# Editing a nanobody against a Cellulomonas lactococcin 972 family bacteriocin

Target, a lactococcin 972 family bacteriocin from Cellulomonas: MHSRRTITTLTLSAALALGGLTAATPAQAYDYLHDGVRIRSEPYTYAGVVGAGYPGQGAERLGLRQGSTYSYSNQWGTGTSSLWARNRNLVTGAVGWSGSFLIS

Starting nanobody, numbered sequentially like the target: QVKLEESGGGLVQAGRSLRLSCAASEHFSSFSRIGWFRQAPGKERESVAVIKVSDGETSYADSVKGRFTISRDNAKKTLYLQMNSLKPEDTAVYYCAALTPGIGGQTSWGQGTQVTVSS

Backbone model:
Amino acid sequence: MHSRRTITTLTLSAALALGGLTAATPAQAYDYLHDGVRIRSEPYTYAGVVGAGYPGQGAERLGLRQGSTYSYSNQWGTGTSSLWARNRNLVTGAVGWSGSFLIS
Amino acid sequence: QVKLEESGGGLVQAGRSLRLSCAASEHFSSFSRIGWFRQAPGKERESVAVIKVSDGETSYADSVKGRFTISRDNAKKTLYLQMNSLKPEDTAVYYCAALTPGIGGQTSWGQGTQVTVSS
């Protein structure tokens, strides 16, 4: 299992809290805009949930893809979109698809 | 520290137009989102128009769709809100806001500019 290596390697998700491990973040780190942003196996609202994201955990953006239409509502707006972001949760390691408008 | 300064507000008759400007202290590539919010007396602040910087997609409040247009000039570090067909309901303090990217990113706010629409 990779838990020890993951802890050492992923400390950047809480870099301020961990006291300054080398700040070699992904080229552009993002974050989840609300509690419980679903991370799905496919860019579809009916796809299985493989994880969740919470503000402060960090999201590495891995790609964009059109998928099914989802609704979003957060402090930065309300509406619908079909644009999805493949992302990695920097705390849990979960990889999957979330609505792009749900990630900063 | 990110600084945002709004201008262009004022008193205007219903049916007329105004254009708001927001000068930013940093290039817009430093933000994940930039946009306009407003707060009318006795109401909570609401988003009006927002740009997602990474892909340029925009979002508008339903109450302003078709009347307001958000735009930006990256070279001038200036964000705009074109407000057409103004209504008394648009009376509010308008704020420019920018979201810093990254884990635990923070929102920076301008001081606000008053827009008053008389009937």

Structures and outcomes alike were computed by a prediction model, not measured in an assay.

## Around the target's W76

Design 1 made the edits S30R, K52L and L99E in the starting nanobody, the first template, and ranked about the same. In CDR2, leucine replaced a lysine lying near the target's like-charged R61 and settled against target F101. In CDR3, E99 kept the contact with target W76 but lost the one with target S104, while CDR1 position 30 had no stable partner either way. Gains and losses may have cancelled, and the template was unchanged.

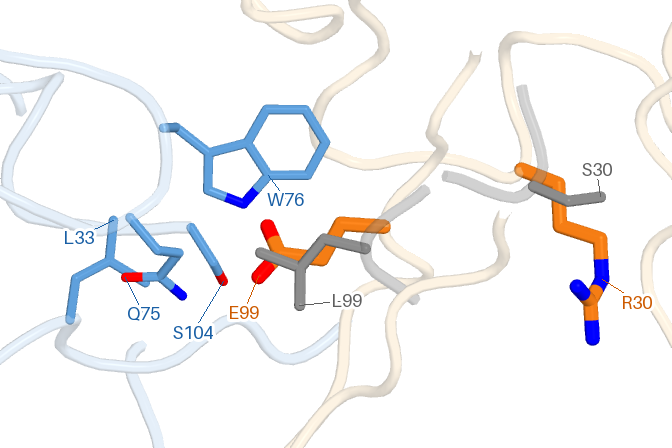
L99E and S30R with target L33, Q75, W76 and S104; old side chains are gray, new ones orange and target residues blue. Throughout, dashed lines are the polar contacts of just the one model drawn; the text goes by what most predictions agree on, which may be fewer bonds.

Design 2 combined G35R, V50L and G102L, and ranked far worse, with no reliable pose. In the template, CDR1's G35 grazed target W76, CDR2's V50 rested on it, and CDR3's G102 formed a backbone hydrogen bond with target A29. All three edits added bulk, so crowding was a plausible cause.

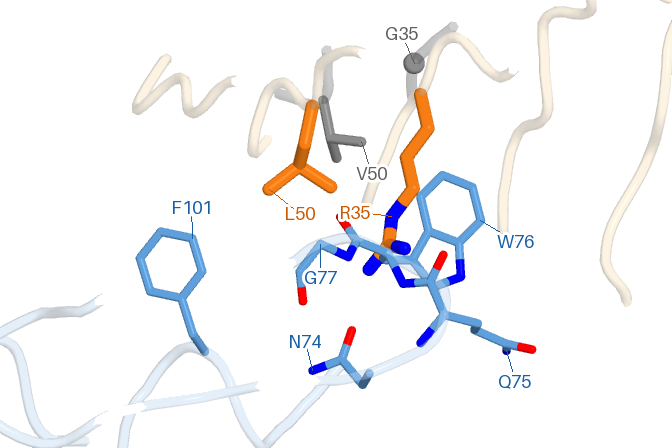
G35R and V50L, laid onto the template's pose, with target Q75, W76, G77 and F101.

Design 3 carried R33E, G35F and A97G. Its predicted affinity was far lower, and its placement was uncertain. The binder's R33, in CDR1, had lain against target W76 and hydrogen-bonded to the backbone of target F101 and I103. Glutamate cannot donate such bonds to backbone carbonyls. Glycine at CDR3 position 97 also removed a methyl group that had touched target W76, and phenylalanine at 35 may not have fitted.

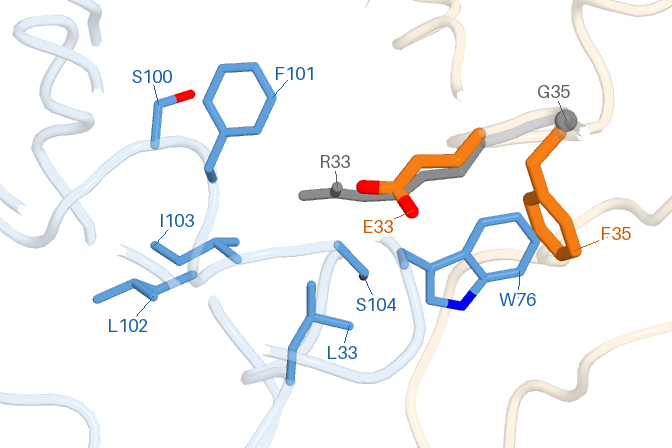
R33E and G35F, laid onto the template's pose, with target W76, F101 and I103.

Design 4 edited CDR3 with I103L and G105R, and ranked far worse. The binder's I103 had fitted against target G56 and G58, whereas its G105 only brushed target D31. An arginine near that aspartate might seem attractive, but no dependable complex emerged. The loop may have needed isoleucine's branching, a compact residue at 105, or both.

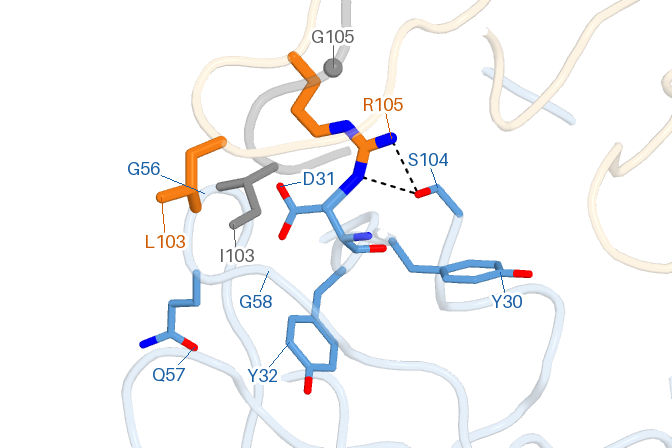
I103L and G105R with target D31, G56 and G58.

Design 5 introduced A97W, L99F and G104R into CDR3, and its predicted affinity was lower. The binder's A97 and L99 had both touched target W76, and its G104 backbone had hydrogen-bonded to target D31. The variant had no trustworthy pose, perhaps because two new rings competed for the space that tryptophan occupied. The starting nanobody remained the template.

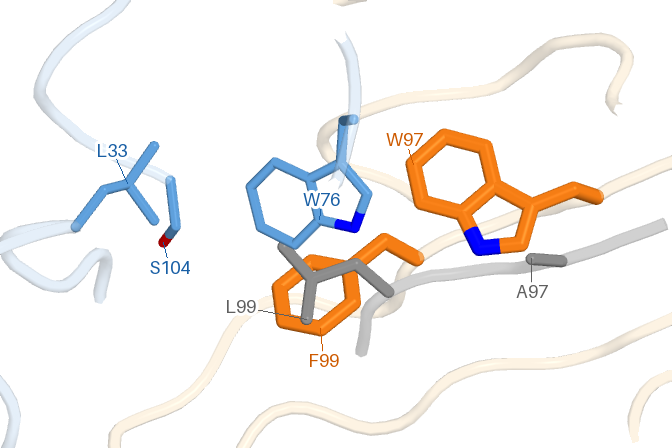
L99F and A97W with target L33, W76 and S104.

## The face near the target's R61 and F101

Design 6 paired D55E with G102A and ranked far better. In CDR2, D55 had hardly reached target L83 and S100. Glutamate, one methylene longer, formed a salt bridge with target R61, lay against target L64 and L83, and hydrogen-bonded to target S100. The binder's A102 kept the backbone bond to target A29. The new contacts pointed to E55 as the likelier contributor, though it was not tested alone. Both edits entered the template.

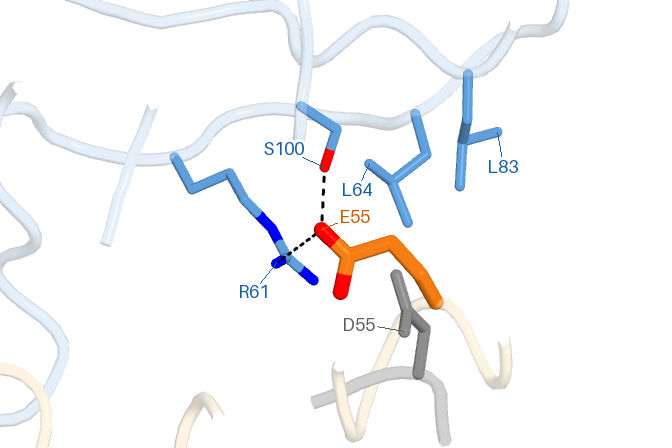
D55E with target R61, L64, L83 and S100.

With R33Y and A97M, design 7 had far lower predicted affinity and could not be placed confidently. Tyrosine replaced the flexible, charged arginine that had bonded to the backbone of target F101 and I103, and methionine lengthened a small side chain beside target W76. Lost hydrogen bonds or crowding could each have been responsible.

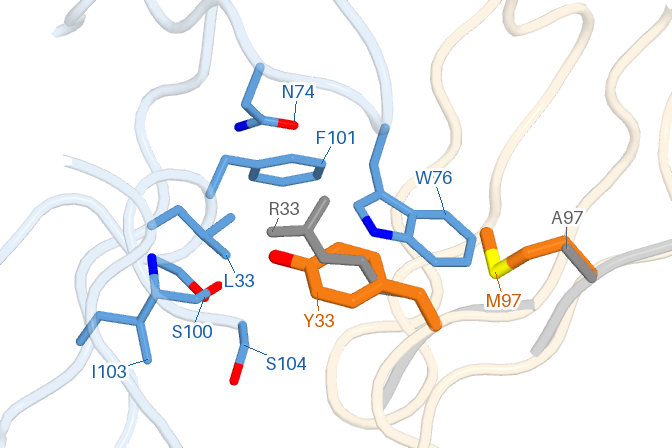
R33Y and A97M, laid onto the template's pose, with target W76, F101 and I103.

Design 8 brought together R33K, K52L and G105P, and ranked better. The binder's K33 kept the contact with target W76 and the bond to the target I103 backbone, although it sat near target R61. L52 kept the lysine's contact with target F101, giving up a hydrogen bond to the target S104 backbone but removing a positive charge near R61. P105 met target D31 and S104, where glycine had had no stable contact, and may have stiffened CDR3. The credit could not be divided, and all three edits were carried forward.

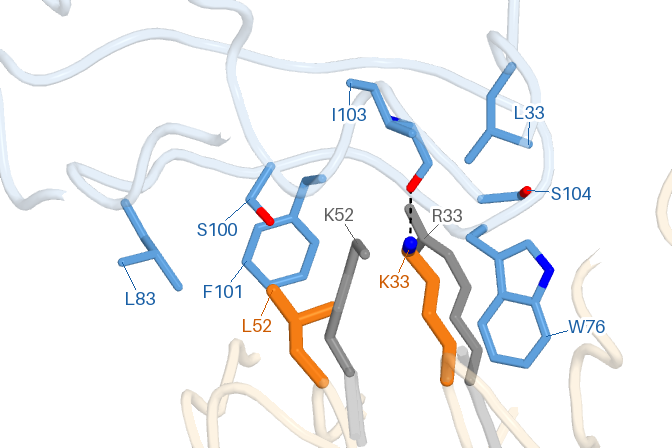
R33K and K52L with target W76, F101, I103 and S104.

Design 9, with I34F, L52V and A98V, ranked far worse. The binder's V52 still touched target F101, and its positions 34 and 98 stayed marginal to target W76. Elsewhere, W76 lost its contact with binder A97 and its backbone bond to framework S47. The edited residues' own contacts did not explain the drop; larger side chains at 34 and 98 may have disturbed the nanobody's internal packing.

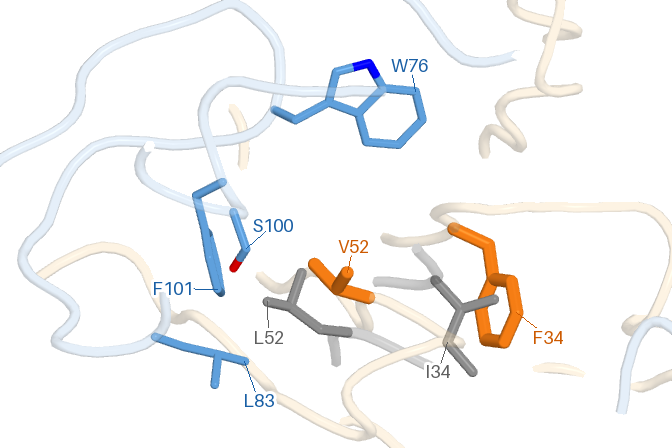
L52V and I34F with target W76, L83 and F101.

## CDR1 and its neighboring loops

Design 10 applied S30G, I34L and A102G, and predicted affinity rose. Binder position 30 still had no lasting contact, L34 only skimmed target W76, and the restored G102 kept the bond to target A29. Binder K33 gained a contact with target S104, and binder S47 moved its hydrogen bond from the backbone of target W76 to that of T78. Bonds to target S100 and Q28 were lost. These shifts offered no clear explanation, but the design became the template.

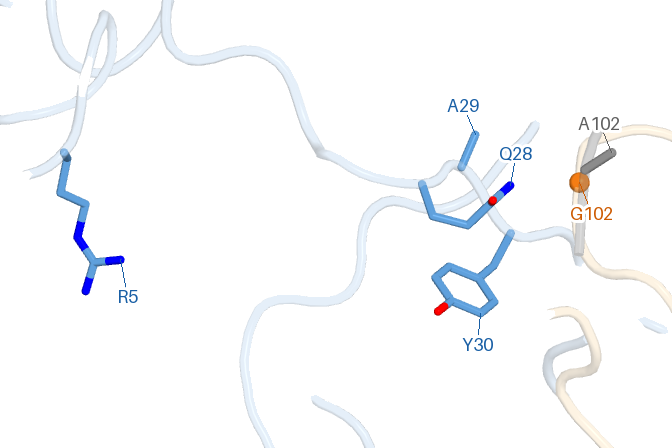
A102G with target Q28, A29 and Y30.

Design 11 made S32R in CDR1 and T58S in CDR2. It ranked far worse. Unlike the serine, R32 pressed against target Y30 and S104 and hydrogen-bonded to target S100, I103 and S104. However, it brought another positive charge near target R61, and binder K33 lost its bond to target I103 and its contact with S104. Binder position 58 stayed peripheral. The arginine appeared to take over its neighbor's partners, so its new contacts need not have been a net gain.

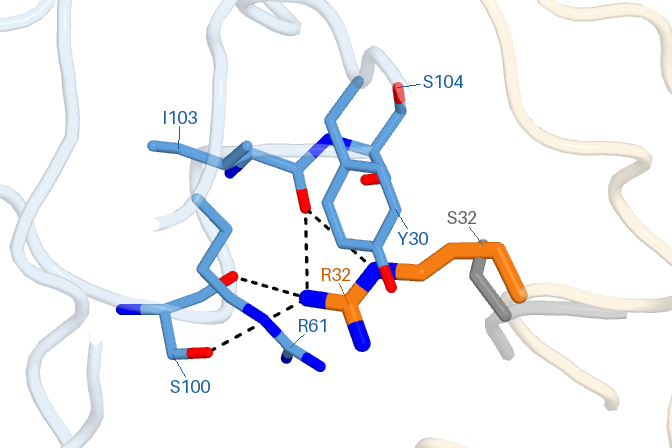
S32R with target Y30, R61, S100, I103 and S104.

For design 12, carrying G35Y and L52P, predicted affinity fell sharply and no convincing pose was found. Tyrosine put a ring where glycine had left room beside target W76. Proline removed the leucine that touched target F101 and could have distorted the CDR2 backbone.

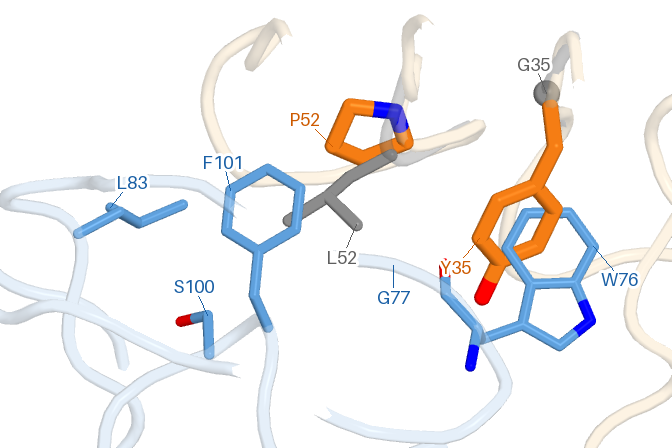
L52P and G35Y, laid onto the template's pose, with target W76, G77 and F101.

Design 13 tried K33E and G102S, and ranked far worse, without a reliable pose. Reversing the charge at binder position 33 might have relieved repulsion from target R61, but it removed the donor to the target I103 backbone, which probably mattered more. Serine also added a polar side chain where the binder's backbone met target A29.

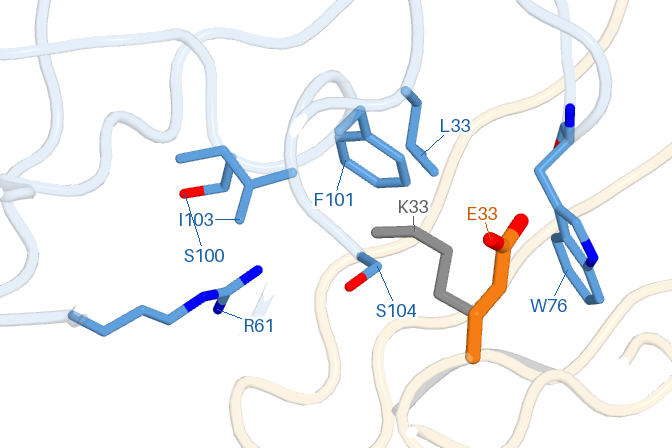
K33E, laid onto the template's pose, with target R61, W76 and I103.

The edits in design 14 were K33T and E57R, and its predicted affinity was far lower. The binder's T33 touched target W76 and hydrogen-bonded to target S104, but lacked lysine's bond to the target I103 backbone, presumably being too short. In CDR2, R57 lay against target L83 and F101 as glutamate had, though with the opposite charge. Binder V50 lost its contact with F101, and binder S47 lost its hold on target G77 and T78.

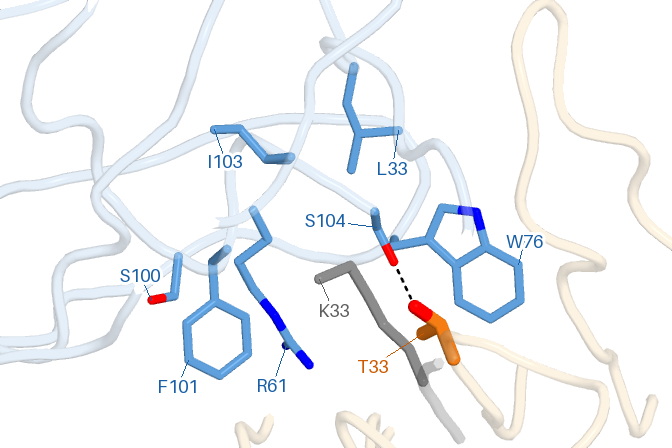
K33T with target W76, I103 and S104.

## The CDR2 and CDR3 flanks

Design 15 combined V50M, G102Q and T107W, and ranked far worse. The binder's Q102 lost the backbone bond to target A29. M50 kept target F101 but no longer touched target W76, and W107 touched W76 without threonine's hydrogen bond. Binder K33 and A97 lost that tryptophan too, suggesting that the larger residues had unsettled its pocket.

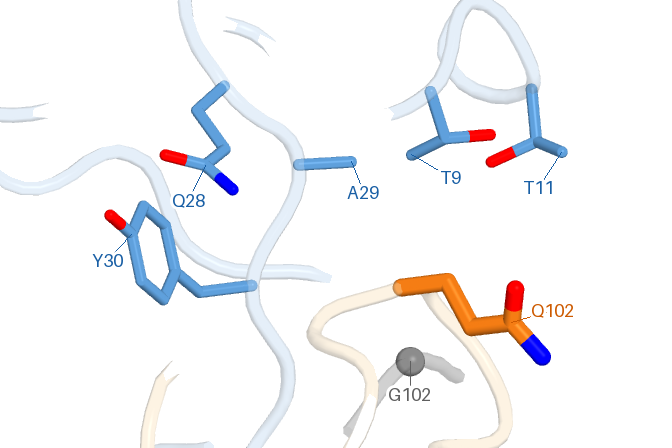
G102Q with target Q28, A29 and Y30.

Design 16 contained G35H, E55N and T107G. Predicted affinity was far lower, with no credible placement. Neutral N55 could not form the salt bridge to target R61, and G107 had no side chain to pack against or bond to target W76. Like every other design that enlarged binder G35, this one lost its pose, though that edit never came alone.

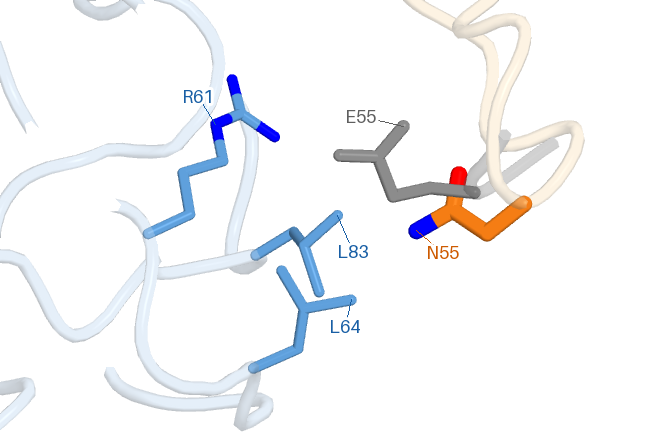
E55N, laid onto the template's pose, with target R61, L64 and L83.

Design 17, with E55T and G102A, ranked worse. The binder's T55 kept target L83 but lost the salt bridge to target R61 and the contact with L64. A102 preserved the bond to target A29, while binder S47 and S59 lost bonds to the backbone of target T78 and T80. Since A102 had been tolerated in earlier templates, losing the glutamate was the likelier cause.

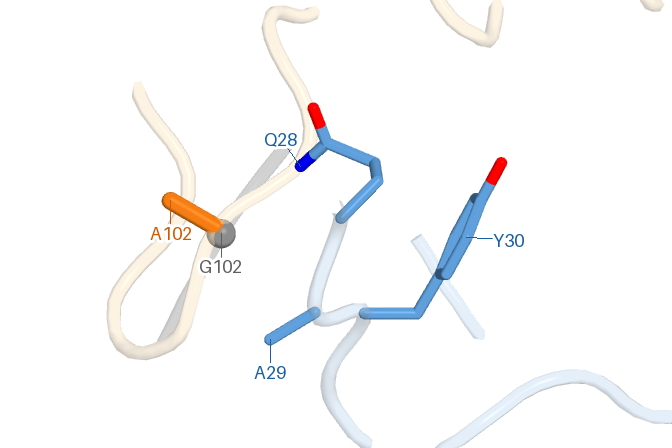
G102A with target Q28, A29 and Y30.

## What the predictions favored

Design 10 was the best overall, ranking far better than the start with a confidently predicted interface. It carried S30G, R33K, I34L, K52L, D55E and G105P.

Final sequence: QVKLEESGGGLVQAGRSLRLSCAASEHFSGFSKLGWFRQAPGKERESVAVILVSEGETSYADSVKGRFTISRDNAKKTLYLQMNSLKPEDTAVYYCAALTPGIGPQTSWGQGTQVTVSS

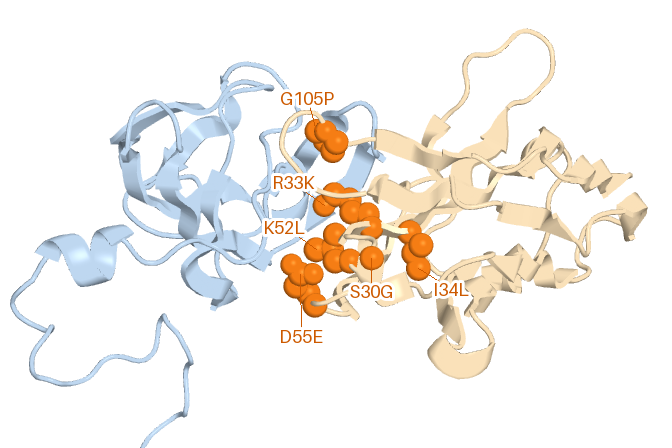
The whole final complex, with the target pale blue, the binder pale orange and side chains that differ from the start as orange spheres.

The predictions favored a snug pocket for target W76, lined by the binder's K33, F37, V50, A97, L99 and T107, with glycine left at 35. Binder position 33 suited a long, positive hydrogen-bond donor able to reach the target I103 backbone: lysine or arginine.

In CDR2, they favored glutamate at 55, long enough to pair with target R61 while lying against target L64 and L83. Target F101 was covered by binder V50, L52, E57 and S59, with S59 also bonding to target Y72. In CDR3, glycine or alanine at 102 kept the backbone bond to target A29, isoleucine at 103 fitted against target G56 and G58, and G104 and P105 met target D31.

The predictions argued against bulky residues at binder positions 35, 50 and 97, anything larger than alanine at 102, short or neutral residues at 55, and an arginine at 32 near target R61. Because every design combined edits, these preferences were inferred from patterns across designs rather than established one residue at a time.